Student: The target is the DUF721 domain-containing protein from Desulfurella, and the binder is a nanobody. No laboratory measurements were used: structures and outcomes alike are computational predictions. Residues are numbered in order along each chain.
Target sequence: MALVDISTATFDLLKDLGLERAVYIVKAKDIFRQLNFDENSVCVLNYKEGTLTLGVCNSIWHQEIENIKDIIIKKLNELSSDLKFDTIVVKEINL
Starting binder sequence: QVQLVESGGALVQPGGSLRLSCAASGFTFPIGIMRWYRQAPGKEREWVAGMFVPVDYISYEDSVKGRFTISRDDARNTVYLQMNSLKPEDTAVYYCNVLARGEYWGQGTQVTVSS

Predicted starting complex, target first:
């Protein structure tokens, strides 16, 4: 998925159409991409009110993300200017 | 084809130092985790050190903390294990392990610490 650069006017339009949650997900993806995970191994599925949902490709990656959640959260908050990351939920998916 | 090649294993005296290298080739995706394991004769393979690359998080097994240092050279796609103050109980075959989309193992390099 290509990154989308959202201007204030575009964001206000999307908000008026009831699509503002999609904007927050795009923002979370942009921040997460800065960590340079392989998108075929770990990707962002959702973001809502401080909860980031990550999809992982197998049980090995599931365990590895669980082991280091607090470090990932700390790094994401250091990179973010306007989103807060409180917790990570991990789901195994077919990537 | 993905390959991991360890090198640098040798016979050294107690108190000596060695630097192990693991050259990774054939990866078309970012490497997520780089690790060193070791296996002494008649024992289970044990984790020694690891690097979680996306967040630059490094960890060590307690018995090697302060003596061993894991590092990497991104340009050469190589991970290192600097081993100082070596003891006879460090004698083992040392294996490189990489987690990308899948998990990969090297063939190992022998380290022997003996007077």
């Amino acid at each position: 998925m290509a990154l989308v650069d959202i201007s204030t006017a575009t964001f206000d339009l999307l908000k008026d159409l009831g699509l503002e949650r999609a904007v927050y997900i795009v923002k979370a993806k942009d921040i997460f991409r800065q960590l340079n995970f392989d998108e075929n191994s770990v990707c962002v599925l959702n973001y809502k009110e401080g909860t980031l949902t990550l999809g992982v490709c197998n049980s090995i990656w599931h365990q590895e993300i669980e082991n280091i959640k607090d470090i990932i959260i700390k790094k994401l908050n250091e990179l973010s200017s306007d989103l807060k990351f409180d917790t990570i939920v991990v789901k195994e998916i077919n990537l | 084809q993905v390959q991991l090649v360890e090198s640098g294993g040798a016979l050294v005296q107690p108190g000596g130092s060695l630097r192990l290298s693991c050259a990774a080739s054939g990866f078309t995706f970012p490497i997520g985790i780089m690790r060193w394991y070791r296996q002494a004769p008649g024992k289970e393979r044990e984790w020694v050190a690891g690097m979680f690359v996306p967040v630059d998080y490094i960890s060590y097994e307690d018995s090697v903390k302060g003596r061993f240092t894991i590092s990497r050279d991104d340009a050469r796609n190589t991970v290192y294990l600097q081993m100082n103050s070596l003891k006879p109980e460090d004698t083992a075959v040392y294996y490189c392990n990489v987690l990308a989309r899948g998990e990969y193992w090297g063939q190992g390099t022998q380290v022997t610490v003996s007077s």
Trial 1 makes two replacements in the binder's CDR2, F52L + P54R. How does the pair compare with the starting design?

Tutor: It is predicted to diminish binding by a large margin, so the starting design stays the working design. There, the binder's F52 packs against F37, W61, E64 and I68 of the target, while P54 rests on the target's L35 and F37. With L52 and R54, the model finds no placement it can trust, so the new contacts are unknown. One plausible reason is that R54 brings a charge to the spot where proline met the nonpolar L35 and F37, but the pair doesn't show which replacement matters more.

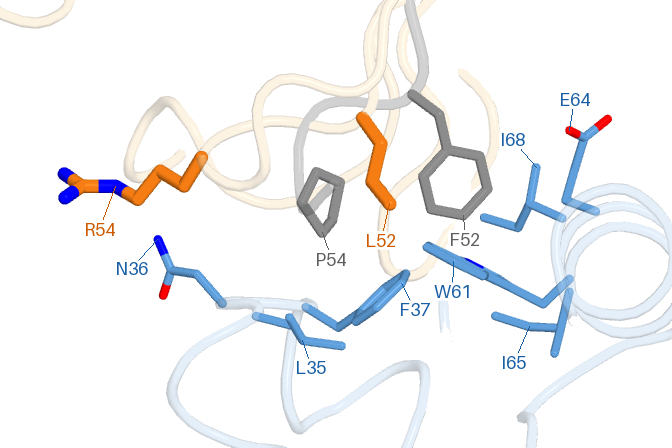
Trial 1, F52L + P54R: old side chains in gray, new ones in orange, and target residues including L35, F37, W61 and E64 in blue. Dashes in these pictures mark polar contacts in a single prediction; a bond that most other predictions lack is treated as absent in the text.

Student: Trial 2 returns to F52 with a different residue and adds a CDR3 replacement: F52Y + G102N. What happens?

Tutor: This is a better predicted binder than the starting design, and both replacements are carried forward. Y52 hydrogen-bonds with the target's E64 and N67 and still packs on E64 and I68, though F52's contacts with F37 and W61 are gone. Position 102 has no steady contact with the target before or after. Elsewhere, the backbone of the binder's R101 gains a hydrogen bond to S41, and V55 lets go of L35. Tyrosine's hydroxyl probably suits the polar E64 and N67, although G102N came along and its share is unknown.

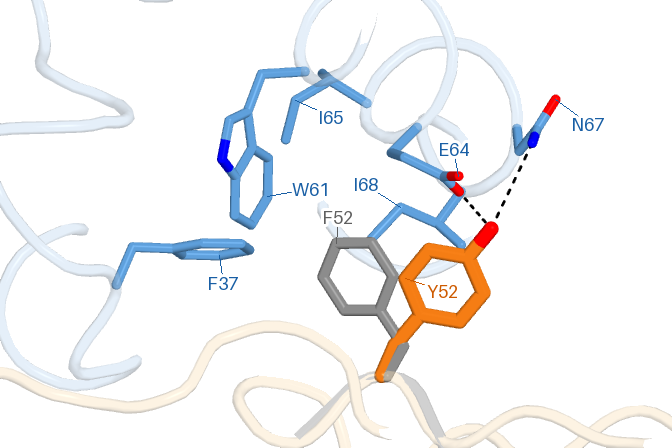
The F52Y replacement of trial 2, near target residues F37, W61, E64, N67 and I68.

Student: Trial 3 pairs a CDR1 replacement with one in CDR3, G32Y + R101N. Does the working design change?

Tutor: No, the pair is computed to be unfavorable. Y32 does gain packing on the target's F37, D38 and W61, where G32 only grazed W61. But R101 had been busy: its side chain hydrogen-bonded to the backbone of N40 and L95 and packed on C57, while its own backbone bonded to S41 and N58. N101 keeps none of this, perhaps because asparagine is shorter and uncharged. The binder's P30 also loses D38, I33 loses W61, and A100 loses its backbone hydrogen bond to W61.

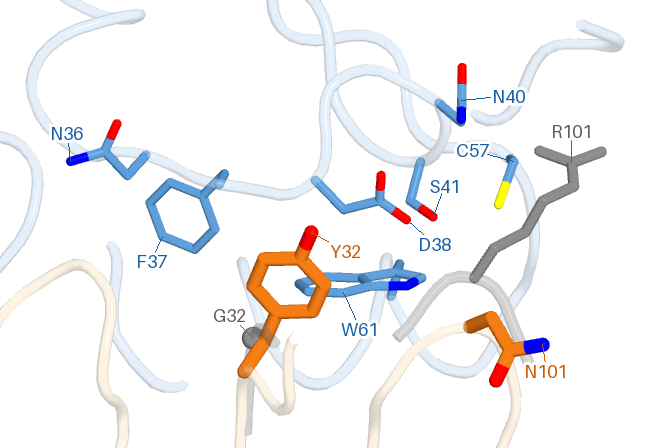
Trial 3, G32Y + R101N, with target residues F37, D38, N40, S41, C57 and W61 among those drawn.

Student: Trial 4 goes back to CDR2 with P54Y + Y57F. A larger ring at 54, and one hydroxyl fewer at 57?

Tutor: Together they are predicted to diminish binding sharply, and the working design stands. Y54 packs on the target's N36, F37 and W61 but gives up L35. F57 holds on to I71 and loses I68. The binder's L99 gains E64 and E103 gains I60, while P30 drops D38 and R101 drops its backbone hydrogen bond to S41. With contacts both won and lost, the list doesn't explain so large a fall.

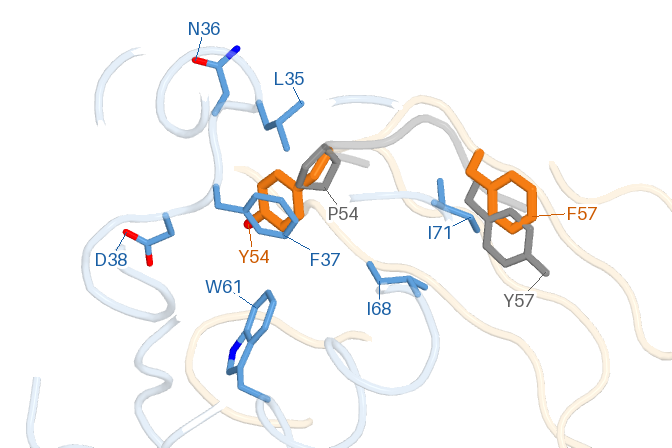
Trial 4, P54Y + Y57F, beside target residues L35, N36, F37, W61, I68 and I71.

Student: Trial 5 is R35K + V55E, one replacement in CDR1 and one in CDR2. The first keeps a positive charge; the second introduces a negative one.

Tutor: The result is a much poorer predicted binder. In the working design, R35 forms a salt bridge with the target's E64, and V55 packs on I71 and K75. The model can't place the new version reliably, so nobody can say what K35 or E55 would touch. A charged glutamate is likely a poor match for the greasy I71, even with K75 close by, but the swap at 35 could be just as much to blame.

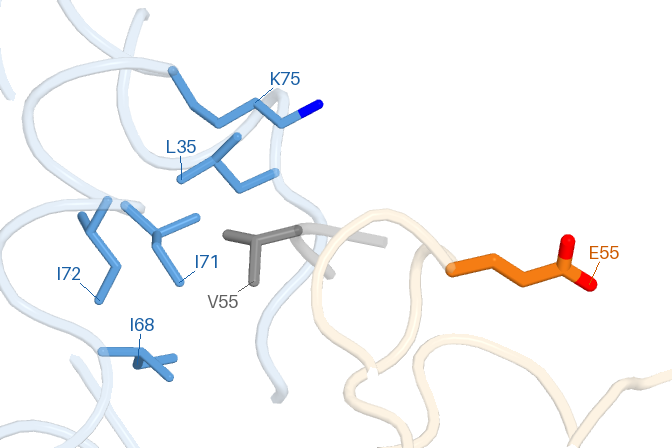
The V55E replacement of trial 5, laid onto the earlier design's pose, with target residues L35, I68, I71, I72 and K75.

Student: Trial 6 combines F29Y in CDR1 with Y57F in CDR2. What do the predictions say?

Tutor: They rate it computationally unfavorable, though not drastically so. F29 only brushes the target's D38, whereas Y29 hydrogen-bonds with N40 and packs on it. F57 again keeps I71 and loses I68. The binder's L99 picks up E64 and E103 picks up I60, but P30 loses D38, and both I33 and Y52 lose their packing on E64. Perhaps the new polar contact at N40 doesn't make up for what slips away elsewhere.

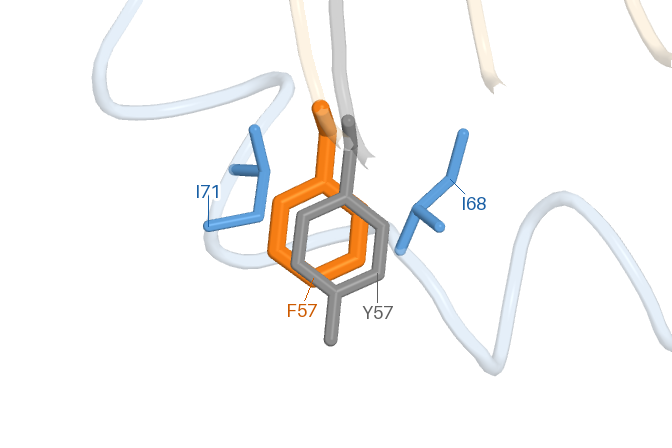
The Y57F replacement of trial 6, next to target residues I68 and I71.

Student: Trial 7 tries G32V + V55E, so E55 returns with a new partner in CDR1.

Tutor: It is predicted to diminish binding greatly, and the working design is kept. G32 has only a light touch on the target's W61, while V55 packs on I71 and K75. Once more the model offers no dependable placement. Both pairs containing V55E fall far, which fits the idea that a charge is unwelcome beside I71, but neither pair tests it alone.

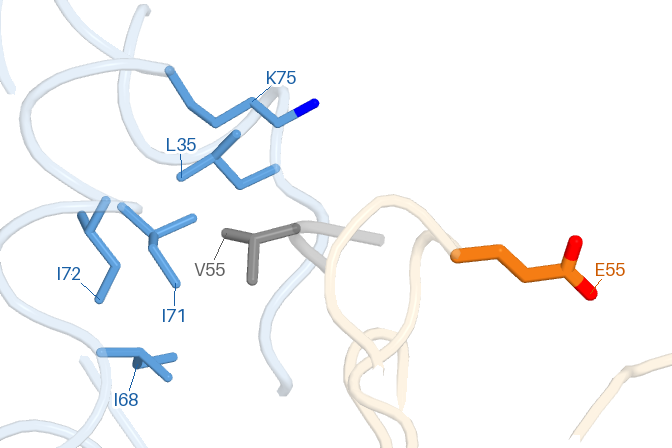
The V55E replacement of trial 7, laid onto the earlier design's pose, near target residues L35, I68, I71, I72 and K75.

Student: Trial 8 is F29S + R101V, in CDR1 and CDR3. Can a small nonpolar residue stand in for the arginine?

Tutor: Not in this pairing, which is a poorer predicted binder. S29 grazes the target's D38 much as F29 did. V101 packs on N40 and keeps the backbone hydrogen bond to N58, but the side-chain bonds to the backbone of N40 and L95 are gone, as are the packing on C57 and the backbone bond to S41. Valine's side chain can't hydrogen-bond, which may be the main cost. P54 gains a contact with N36.

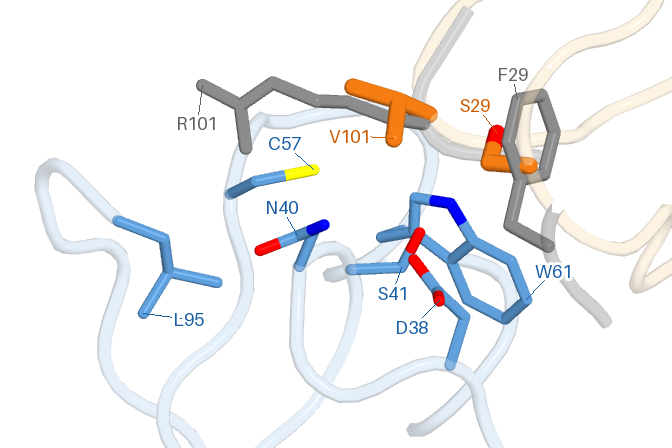
Trial 8, F29S + R101V, with target residues D38, N40, S41, C57 and L95 among those drawn.

Student: Trial 9 is Y52F + R101F. It restores the starting residue at 52 and puts an aromatic ring at 101.

Tutor: The pair is computed to be highly unfavorable. Y52 had hydrogen bonds with the target's E64 and N67, and R101 had its set around N40, S41, C57, N58 and L95. No trustworthy placement emerges for the replacements. Phenylalanine's side chain can't hydrogen-bond at either position, a likely handicap, though the two effects can't be separated.

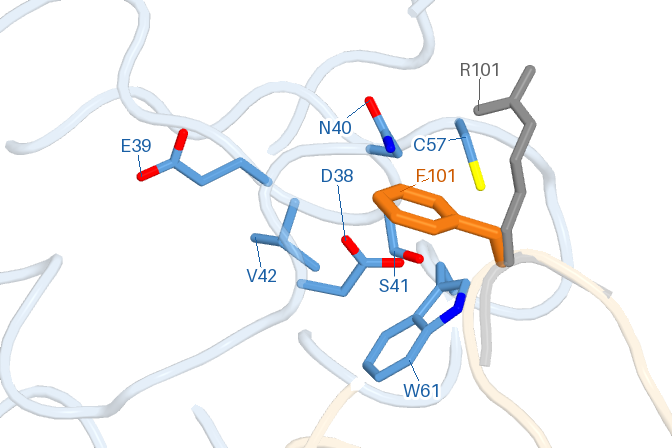
The R101F replacement of trial 9, laid onto the earlier design's pose, with target residues D38, N40, S41, C57 and W61 among those drawn.

Student: Trial 10 brings F29N in CDR1 and L99I in CDR3. How does it fare?

Tutor: It is predicted to boost binding, so N29 and I99 join Y52 and N102 in the working design. N29 hydrogen-bonds with the target's D38, which F29 merely brushed. I99 still packs on I60 and W61 and adds E64. P54 trades L35 for N36, and R101 loses its backbone bond to S41. A polar asparagine plausibly suits the charged D38 better than a phenyl ring does, but L99I may contribute too.

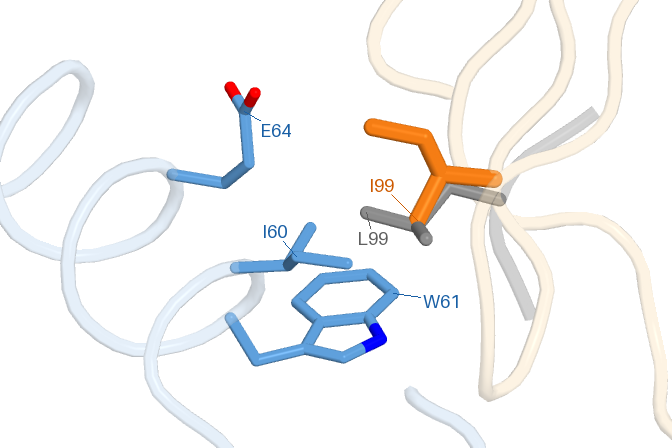
The L99I replacement of trial 10, against target residues I60, W61 and E64.

Student: Trial 11 changes Y57K in CDR2 and I99V in CDR3, both measured against this new working design.

Tutor: This is a far poorer predicted binder. K57 still packs on the target's I71, as Y57 did. V99 keeps only W61, losing I60 and E64. Valine is smaller than isoleucine and may simply fill less of that surface, though Y57K could account for part of the drop.

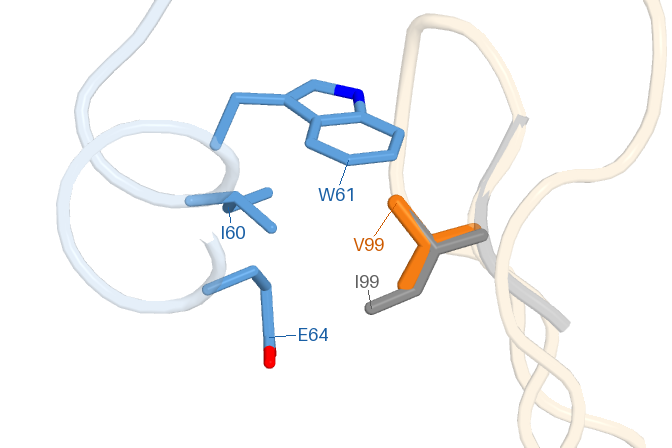
The I99V replacement of trial 11, facing target residues I60, W61 and E64.

Student: Trial 12 is P30K + Y57D: a positive charge in CDR1 and a negative one in CDR2.

Tutor: The pair is computed to be favorable, and both replacements are carried forward. P30 packed on the target's D38; K30 does too, and its backbone adds a hydrogen bond to D38. D57 keeps the packing on I71. N29 also packs on D38 now, P54 swaps N36 back for L35, and V55 loses F37. Lysine's positive charge probably suits the negative D38. The contacts don't show what, if anything, D57 adds.

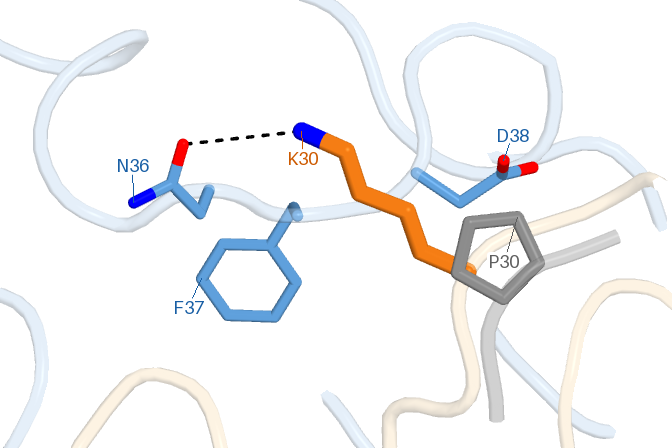
The P30K replacement of trial 12, beside target residues N36, F37 and D38.

Student: Trial 13 replaces that new aspartate and the arginine again: D57G + R101L.

Tutor: It is predicted to diminish binding, so D57 and R101 stay. G57 has no steady contact, losing I71 of the target. L101 packs on N40 and C57 and keeps the backbone hydrogen bond to N58, but not the side-chain bonds to the backbone of N40 and L95. Leucine offers bulk without hydrogen bonding, which may be why it falls short.

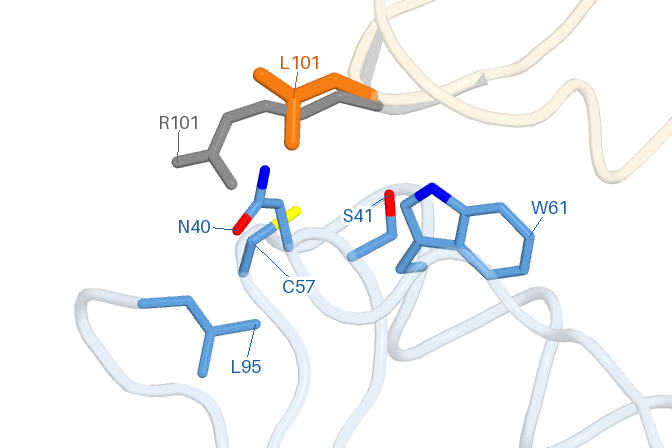
The R101L replacement of trial 13, with target residues N40, S41, C57, W61 and L95.

Student: Trial 14 is N29K + I99V. Would a second lysine near D38 help?

Tutor: The combination is a poorer predicted binder. K29 only skims the target's D38 and N40, and N29's hydrogen bond to D38 is lost. V99 again keeps W61 but not I60 or E64. Opposite charges alone don't seem to secure a firm contact at 29, though the smaller valine may also be costly.

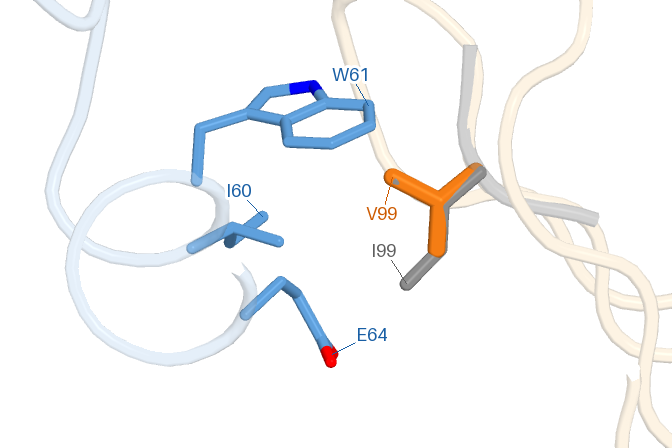
The I99V replacement of trial 14, near target residues I60, W61 and E64.

Student: Trial 15 makes neighbouring CDR3 replacements, I99V + A100D.

Tutor: They are computed to be strongly unfavorable. V99 is reduced to W61 of the target once more, while D100 keeps the backbone hydrogen bond to W61 that A100 made. N29 shifts its hydrogen bond from D38 to N40, and P54 loses L35. These modest changes don't explain the size of the fall.

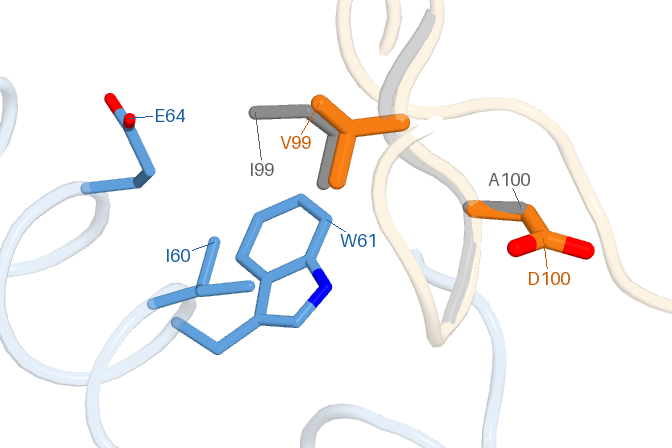
Trial 15, I99V + A100D, with target residues I60, W61 and E64.

Student: Trial 16 makes two CDR1 replacements, N29G + R35N.

Tutor: Binding is predicted to diminish greatly, and the working design holds. G29 just grazes the target's D38, and N35 has no steady contact, so the salt bridge to E64 disappears. P54 loses L35, while V55 trades I72 for F37. Uncharged asparagine can't replace arginine's salt bridge, a probable part of the loss.

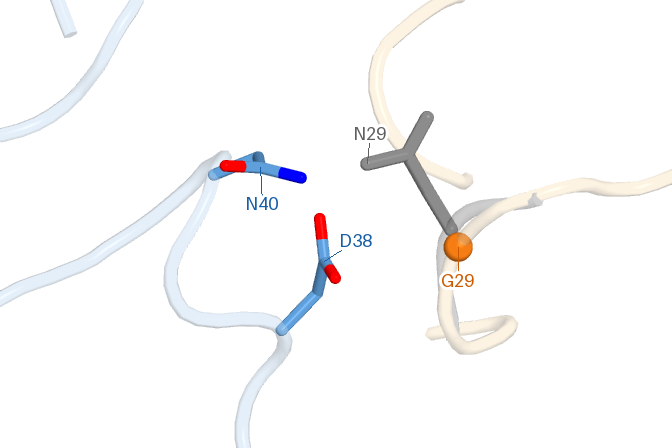
The N29G replacement of trial 16, by target residues D38 and N40.

Student: Which design is the overall best, then?

Tutor: The working design from trial 12, carrying F29N + P30K + F52Y + Y57D + L99I + G102N. It is a far better predicted binder than the starting design.
Final binder sequence: QVQLVESGGALVQPGGSLRLSCAASGFTNKIGIMRWYRQAPGKEREWVAGMYVPVDDISYEDSVKGRFTISRDDARNTVYLQMNSLKPEDTAVYYCNVIARNEYWGQGTQVTVSS

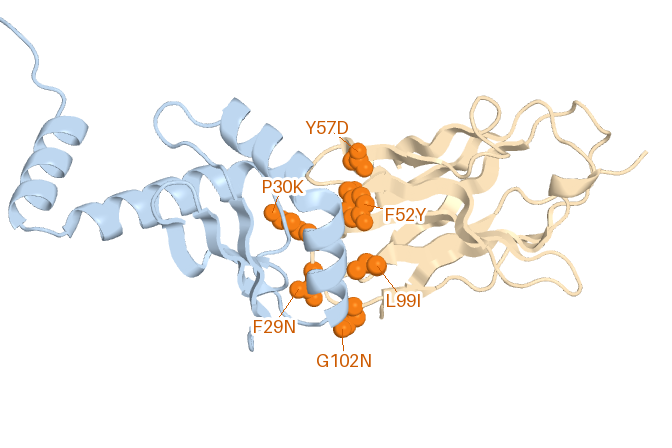
The whole final complex, with the target in pale blue, the binder in pale orange, and the side chains that differ from the start as orange spheres.

Student: What does this target want from a binder?

Tutor: Every trial paired two replacements, so these lessons are what the predictions favor, not proven rules. At 101, they favor arginine, whose side chain reaches the backbone of the target's N40 and L95; asparagine, valine, phenylalanine and leucine all came out worse in their pairs. At 35, arginine's salt bridge with E64 looks valuable, since both pairs that replaced it fell far. Tyrosine suits 52, where it can bond with E64 and N67.

Near D38, asparagine at 29 and lysine at 30 are favored. At 99, isoleucine covers I60, W61 and E64, and every pair with valine did worse. Keep valine at 55 against I71, I72 and K75, and proline at 54 against L35 and F37. Aspartate at 57 is favored, for reasons the contacts leave open.

What to avoid, then, is glutamate at 55, arginine or tyrosine at 54, and any loss of the polar partners at 35, 52 and 101.